The surface this antibody covers on the DNA-binding protein PH1060, from Pyrococcus horikoshii, is almost entirely helical. Glutamines lie among leucines and isoleucines, and a stretch near the C-terminus carries both positive and negative charges.

The target sequence: MREMAEDIEEIRRRKLMELQRKYLEQQKAQEEAERQQALIEAQIQAILRKILTPEARERLARVKLVRPELARQVELILVQLYQAGQITERIDDAKLKRILAQIEAKTRREFRIKW

The starting antibody Fv: VH: EVQLVESGGGLVQPGGSLRLSCAASGFTFSDDWMNWVRQAPGKGLEWVGEIKNKPNSYTTHYAESVKGRFTISRDDSKNSLYLQMNSLKTEDTAVYYCARLPVYQVLGYAAPHPVDPWGQGTTVTVSS VL: DIVMTQTPLSLSVTPGQPASISCKSSQSFSPIQALLYLNWVLQKPGQSPQRLIYELSKRYSGVPDRFSGSGSGTDFTLKISRVEAEDVGVYYCMQSKGPPTFGQGTKLEIK

This is the structural model for those sequences.
Amino acid sequence: MREMAEDIEEIRRRKLMELQRKYLEQQKAQEEAERQQALIEAQIQAILRKILTPEARERLARVKLVRPELARQVELILVQLYQAGQITERIDDAKLKRILAQIEAKTRREFRIKW
Amino acid sequence: EVQLVESGGGLVQPGGSLRLSCAASGFTFSDDWMNWVRQAPGKGLEWVGEIKNKPNSYTTHYAESVKGRFTISRDDSKNSLYLQMNSLKTEDTAVYYCARLPVYQVLGYAAPHPVDPWGQGTTVTVSS
Amino acid sequence: DIVMTQTPLSLSVTPGQPASISCKSSQSFSPIQALLYLNWVLQKPGQSPQRLIYELSKRYSGVPDRFSGSGSGTDFTLKISRVEAEDVGVYYCMQSKGPPTFGQGTKLEIK
């Protein structure tokens, strides 16, 4: 009776500790993923501040509010160009407008055919 | 919809030549860099080479295993990609795929867009 | 060239259980480089390769949310939270920082 009751309580206690450990591991993993994502985003924005004029940054911010996927495509393209050393002078508002228009047109051709 | 259709595979003897073709549709082919990828029977995926677009002077790059024997070319007016394979070896036996991988041009526009569906591939068999 | 090394090369999983596939690169990727250049591809039995994950962790359209990608530096992971029968196939990591290269593949099977 006592030995059987102790075995049941030991199994129950071990199960509870295992569940608690798994919960803590999931929480730590989520926090680390969020931290890594924030670091990446901060680096992207730091690059954009370096390569875009203030007016171009304002335009991209407005586009991001209305067309977040288009804005993201443009952000990643600009980061790729920066990483490749292809940005020789700051991108002004007029040049950003042309870039947005060309990427939007390419995206529209490929997505609108599907829709 | 985006489609890539490979053709031109077949049976050849070692030392022979073969020319593969890839017909592209559903996107502006001339904007994008294109790739060849192969898969030997029972093996993994191996990148063969790439060709860039016109703003990047159609520059090509090859895997070391095929350099000097294979030549990638494209015809933007026909939406077509080609792989000329010379001095074929038994090790070149594989299914060959053309691909628009998410690796893009650094001059003009680069778009990080979803990679296309792969085609069915075309089979090249090199044996005596 | 950047070498991508996958472990394990073969994985047998009971349906409903999680699976984890590791990919290790011969060069370190900064957080931005991993975001830009780290991808996963799935090849189901008898089919051509298909797109799975791009930009390190972003799922292609039609990919179930049980798939997740992560990693930094030289260590990258694809996780499947609850494996289903349709998930069988060979999973490849791929980098596009330099000339594209693939891992050796990890064959996922159902017990």
């Amino acid at each position: 009776m006592r030995e059987m009751a102790e075995d049941i309580e030991e199994i129950r206690r071990r199960k509870l500790m295992e569940l608690q450990r798994k919960y803590l591991e999931q929480q730590k993993a989520q926090e680390e993923a969020e931290r890594q994502q924030a670091l990446i985003e901060a680096q992207i924005q730091a690059i954009l501040r370096k390569i875009l004029t203030p007016e171009a940054r304002e335009r991209l911010a407005r586009v991001k509010l209305v067309r977040p996927e288009l804005a993201r495509q443009v952000e990643l393209i600009l980061v790729q160009l920066y990483q490749a050393g292809q940005i020789t002078e700051r991108i002004d508002d007029a040049k950003l407008k042309r870039i947005l228009a060309q990427i939007e047109a390419k995206t529209r051709r490929e997505f609108r055919i599907k829709w | 919809e985006v489609q890539l259709v490979e053709s031109g595979g077949g049976l050849v003897q070692p030392g022979g030549s073969l020319r593969l073709s890839c017909a592209a549709s559903g996107f502006t082919f001339s904007d994008d860099w294109m790739n060849w990828v192969r898969q030997a029977p029972g093996k993994g995926l191996e990148w063969v080479g790439e060709i860039k677009n016109k703003p990047n002077s159609y520059t090509t790059h090859y895997a070391e295993s095929v350099k000097g024997r294979f030549t990638i070319s494209r015809d933007d007016s026909k939406n077509s990609l080609y792989l000329q394979m010379n001095s074929l070896k038994t090790e070149d036996t594989a299914v060959y795929y053309c691909a628009r991988l998410p690796v893009y041009q650094v001059l003009g526009y680069a778009a990080p867009h979803p990679v296309d569906p792969w085609g069915q591939g075309t089979t090249v068999t090199v044996s005596s | 060239d950047i070498v991508m090394t996958q472990t394990p090369l073969s994985l047998s999983v009971t349906p409903g259980q999680p699976a984890s596939i590791s990919c290790k690169s011969s060069q370190s990727f900064s957080p931005i480089q991993a975001l830009l250049y780290l991808n996963w591809v799935l090849q189901k039995p008898g089919q051509s390769p298909q797109r799975l994950i791009y930009e390190l962790s972003k799922r292609y359209s039609g990919v179930p949310d049980r798939f997740s990608g992560s990693g930094s530096g030289t260590d990258f992971t694809l996780k499947i939270s609850r494996v289903e029968a349709e998930d069988v196939g060979v999973y490849y990591c791929m980098q596009s920082k330099g000339p594209p290269t693939f891992g050796q593949g990890t064959k996922l099977e159902i017990k």

HC and LC mark the binder's heavy and light chains, and numbering runs sequentially along each chain, with no antibody scheme applied. All the structures and binding effects here come from a prediction model, and none has been measured at the bench. Each candidate is built on the best design so far, the template, and compared with it.

The first candidate is HC H113Y, in CDR-H3, where the histidine only grazes the target's Lys106 and Glu110. Following this replacement, the complex shows about the same predicted binding. The tyrosine brushes target Arg112 and the binder shifts, gaining a backbone hydrogen bond to target Gln102 but losing both salt bridges of HC Asp31. Gains and losses may cancel, and the template stays.

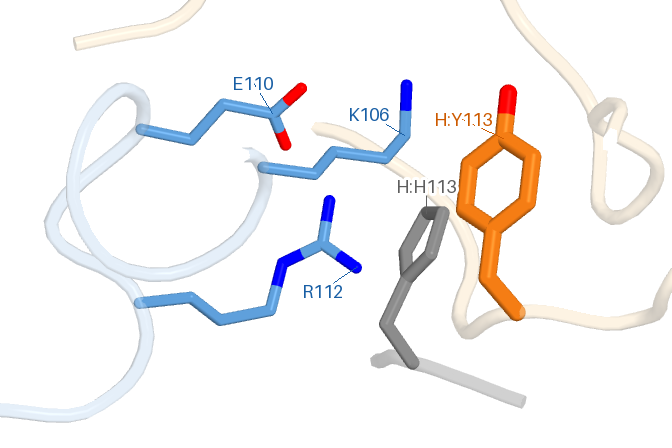
HC H113Y, with the old side chain in gray, the new one in orange, and target Lys106, Glu110 and Arg112 in blue. These views use one predicted model apiece and draw its polar contacts as dashes; some don't hold up in repeat predictions, and the text doesn't count them.

LC K58N replaces a CDR-L2 lysine that has no steady contact with the target. It would seem to leave predicted affinity lower, and it is dropped. The model can no longer place the binder with confidence, which the starting contacts do not explain.

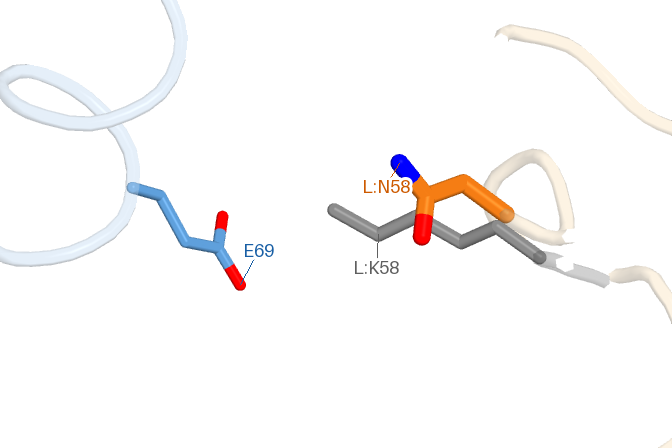
LC K58N, shown with target Glu69.

In CDR-L1, LC I32H changes an isoleucine that rests against target Gln43 and Val79. The computed result is weaker binding, so the isoleucine stays. No reliable pose emerges, but a polar ring is plausibly a poor substitute for an aliphatic side chain beside a valine.

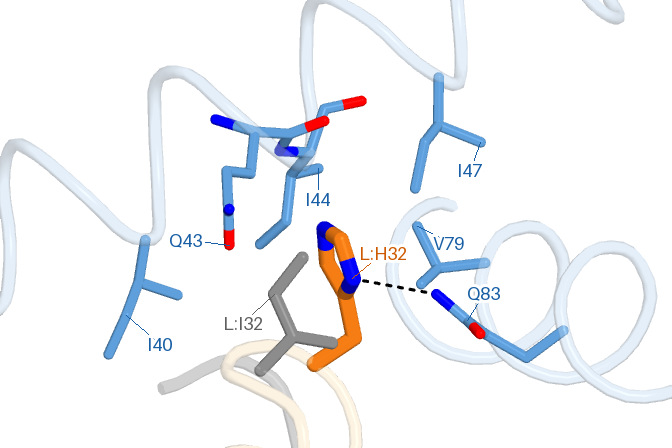
LC I32H among target Ile40, Gln43, Ile44, Ile47, Val79 and Gln83.

HC D32W alters a CDR-H1 aspartate that forms a salt bridge with target Lys106 and sits near the like charge of target Glu110. From what the model says, it likely diminishes binding, and it is set aside. The binder's position becomes uncertain. Losing the salt bridge and adding a bulky ring may cost more than easing the repulsion gains.

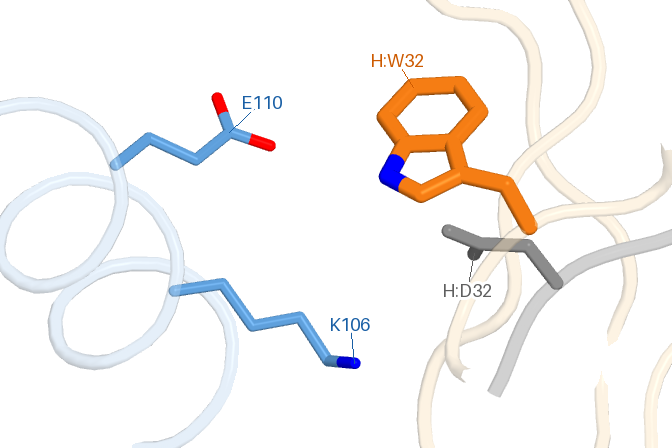
HC D32W with target Lys106 and Glu110.

The next candidate combines HC V106I, HC D116T and LC G98K. Of the old residues, only the valine has a steady partner, target Gln86. Following these replacements, modelled binding is essentially unchanged, and none is kept. In a shifted pose the isoleucine lies against target Gln102 and Ile103, while the other two still find no lasting partner. CDR-H3 gains contacts, but a salt bridge to target Arg109 and packing on target Ile40 disappear. The individual effects cannot be separated.

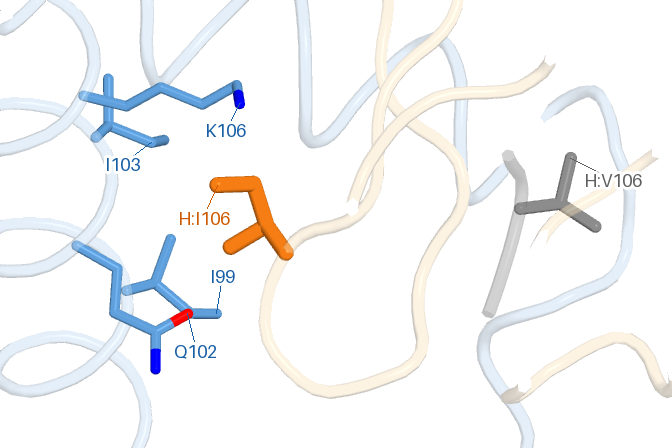
HC V106I with target Ile99, Gln102, Ile103 and Lys106, the old binder laid onto the new pose.

HC P112K replaces a CDR-H3 proline that leans on target Leu76 and Ile77. This would seem to leave predicted affinity far higher, and the candidate becomes the template. The lysine makes a backbone hydrogen bond with target Gln80, and two more appear, from HC Val103 to target Lys106 and from HC Gln105 to target Gln102. LC Leu36 also reaches target Leu76. Proline restricts the backbone and lacks an amide hydrogen, so the gain may owe more to freeing the loop than to adding a charge.

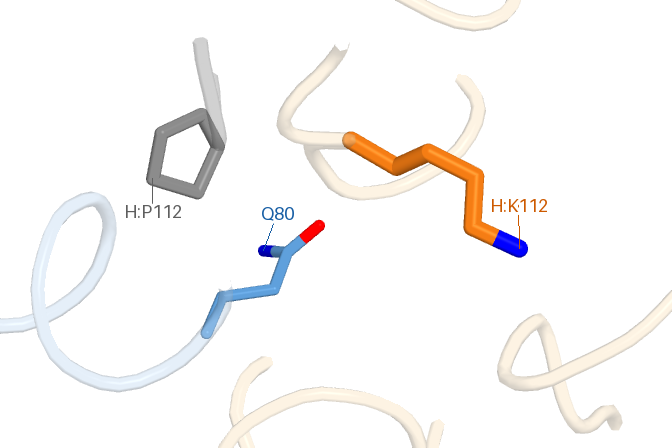
HC P112K with target Gln80, the old binder superimposed on the new pose.

HC Y109H, HC H113R and LC P99N arrive together. In the template, the tyrosine touches target Gln86, the histidine lies against target Gln73 and hydrogen-bonds to it, and the proline has no steady contact. The computation gives tighter binding, and all three are carried forward. HC His109 adds a hydrogen bond to target Gln86, HC Arg113 only skims target Gln73, Leu76 and Ile77, and LC Asn99 remains unengaged. Meanwhile HC Tyr104 settles against target Gln73. This candidate alone cannot say which replacement matters.

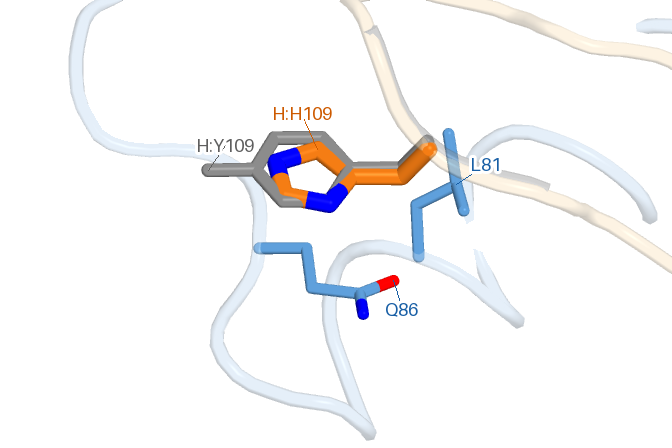
HC Y109H beside target Leu81 and Gln86.

HC L101E puts an acid in place of a CDR-H3 leucine with no regular target partner. According to the model, it likely has no effect on binding, and the leucine stays. The glutamate finds no partner either, which may be why the charge matters little, although a few contacts change elsewhere.

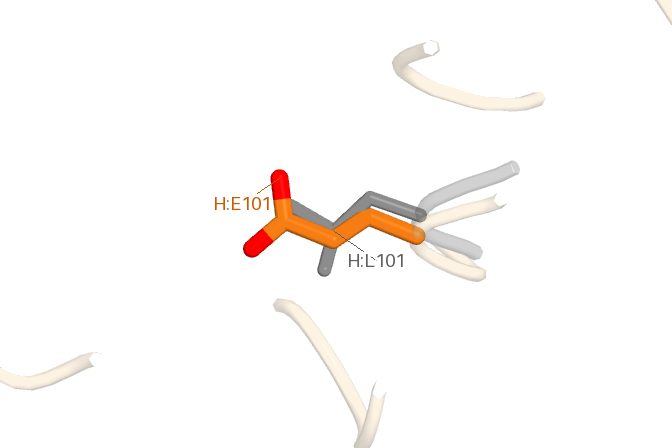
HC L101E, with no target residue close enough to draw.

HC H109Y restores the tyrosine where histidine now touches and hydrogen-bonds to target Gln86. Following this reversal, predicted binding is about the same, and the template keeps histidine. Tyrosine retains the packing without the hydrogen bond. That bond therefore looks dispensable, and the earlier gain more likely came from HC H113R, LC P99N or both.

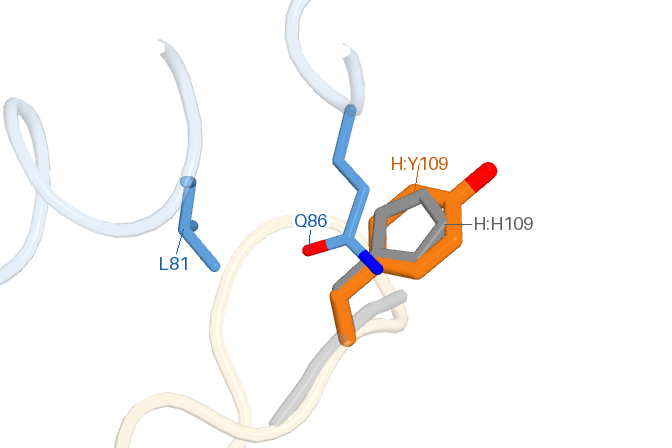
HC H109Y with target Leu81 and Gln86.

HC H109V exchanges the same histidine, the partner of target Gln86, for a small branched residue. It would seem that modelled affinity ends up lower, so the template stands. Valine touches target Leu81 and Gln86 and makes no hydrogen bond. Since tyrosine manages without that bond too, the likelier explanation is that this spot prefers a broad, flat ring.

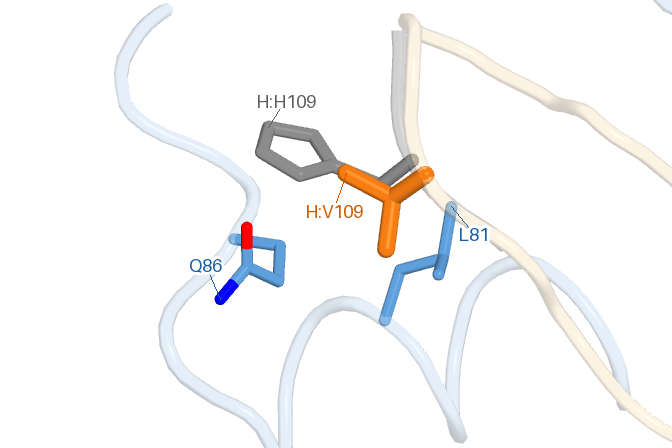
HC H109V with target Leu81 and Gln86.

LC P100L changes a CDR-L3 proline that makes no consistent contact with the target. Computed binding is slightly tighter, and this becomes the template. The leucine has no steady contact either, but HC Arg113 gains a hydrogen bond to target Gln73. Any benefit is presumably indirect, perhaps through a small adjustment of neighbouring loops.

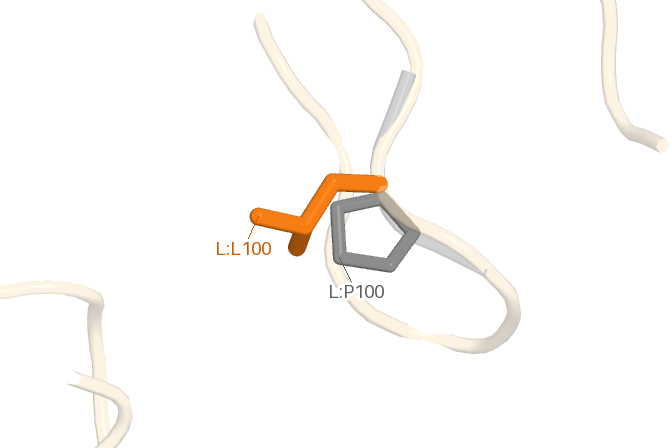
LC P100L, with no target residue near enough to show.

HC H109Y is now tried on this template, where the histidine still packs and hydrogen-bonds with target Gln86. The model suggests that binding is likely unaffected, and histidine remains. Again the tyrosine keeps the packing, and again HC Leu107 picks up target Ile87. Either ring appears to serve.

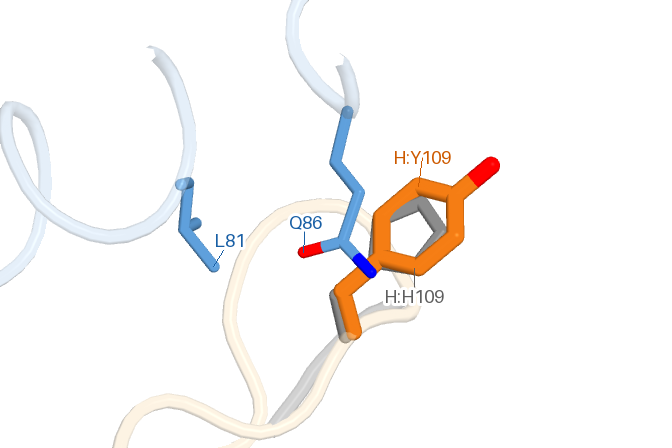
HC H109Y on the updated template, with target Leu81 and Gln86.

LC L36I reshapes a CDR-L1 side chain that sits against target Leu76 and Gln80. Following the replacement, the complex shows much the same computed binding, and leucine is retained. Isoleucine holds on to target Gln80 but loses Leu76, while new LC hydrogen bonds form with target Lys22 and Gln36. These may offset the lost packing.

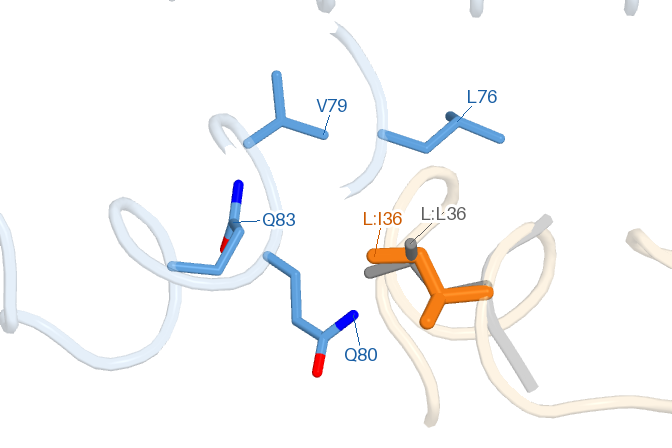
LC L36I with target Leu76, Val79, Gln80 and Gln83.

LC K58H replaces a lysine that, in this template, forms a salt bridge with target Glu69. It would seem to leave predicted affinity where it was, and it is not adopted. Histidine makes no steady contact, while HC Glu1 gains a salt bridge to target Lys114. The lysine's bridge thus appears optional, and the loss with asparagine on the starting template remains unexplained.

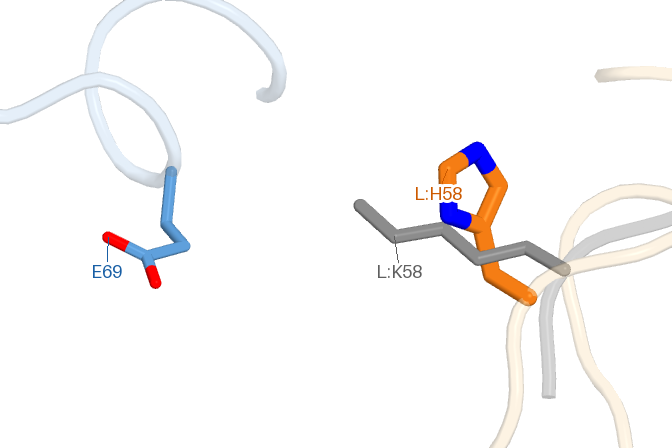
LC K58H, shown with target Glu69.

The best design carries HC Y109H, P112K and H113R with LC P99N and P100L. It is predicted to bind far better than the start, with a confidently modelled interface.

Its sequence: VH: EVQLVESGGGLVQPGGSLRLSCAASGFTFSDDWMNWVRQAPGKGLEWVGEIKNKPNSYTTHYAESVKGRFTISRDDSKNSLYLQMNSLKTEDTAVYYCARLPVYQVLGHAAKRPVDPWGQGTTVTVSS VL: DIVMTQTPLSLSVTPGQPASISCKSSQSFSPIQALLYLNWVLQKPGQSPQRLIYELSKRYSGVPDRFSGSGSGTDFTLKISRVEAEDVGVYYCMQSKGNLTFGQGTKLEIK

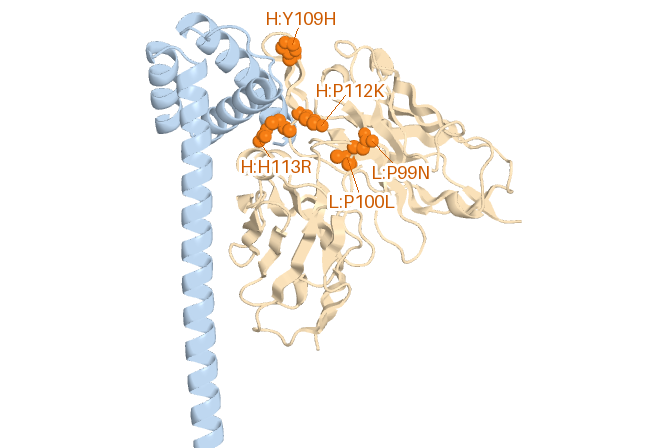
The whole final complex, with the target in pale blue, the binder in pale orange and the side chains that differ from the start as orange spheres.

Against this target, the predictions favor a CDR-H3 that can make backbone hydrogen bonds along the helices, and the largest gain comes from lysine in place of proline at HC 112. In the final model, HC Tyr104, Val106, Leu107 and Ala111 cover a hydrophobic patch that includes target Ile77, Leu81, Ile99 and Ile103. A ring, histidine or tyrosine, suits HC 109 opposite target Gln86. HC Arg113 reaches target Gln73, though its own contribution is never isolated.

Around that loop, the predictions favor aliphatic residues at LC 32 and 36, near target Val79 and Gln80, and the acidic HC Asp31 and Asp32 facing the basic patch of target Lys106 and Arg109. They argue against proline at HC 112, valine at HC 109, tryptophan at HC 32, histidine at LC 32 and asparagine at LC 58.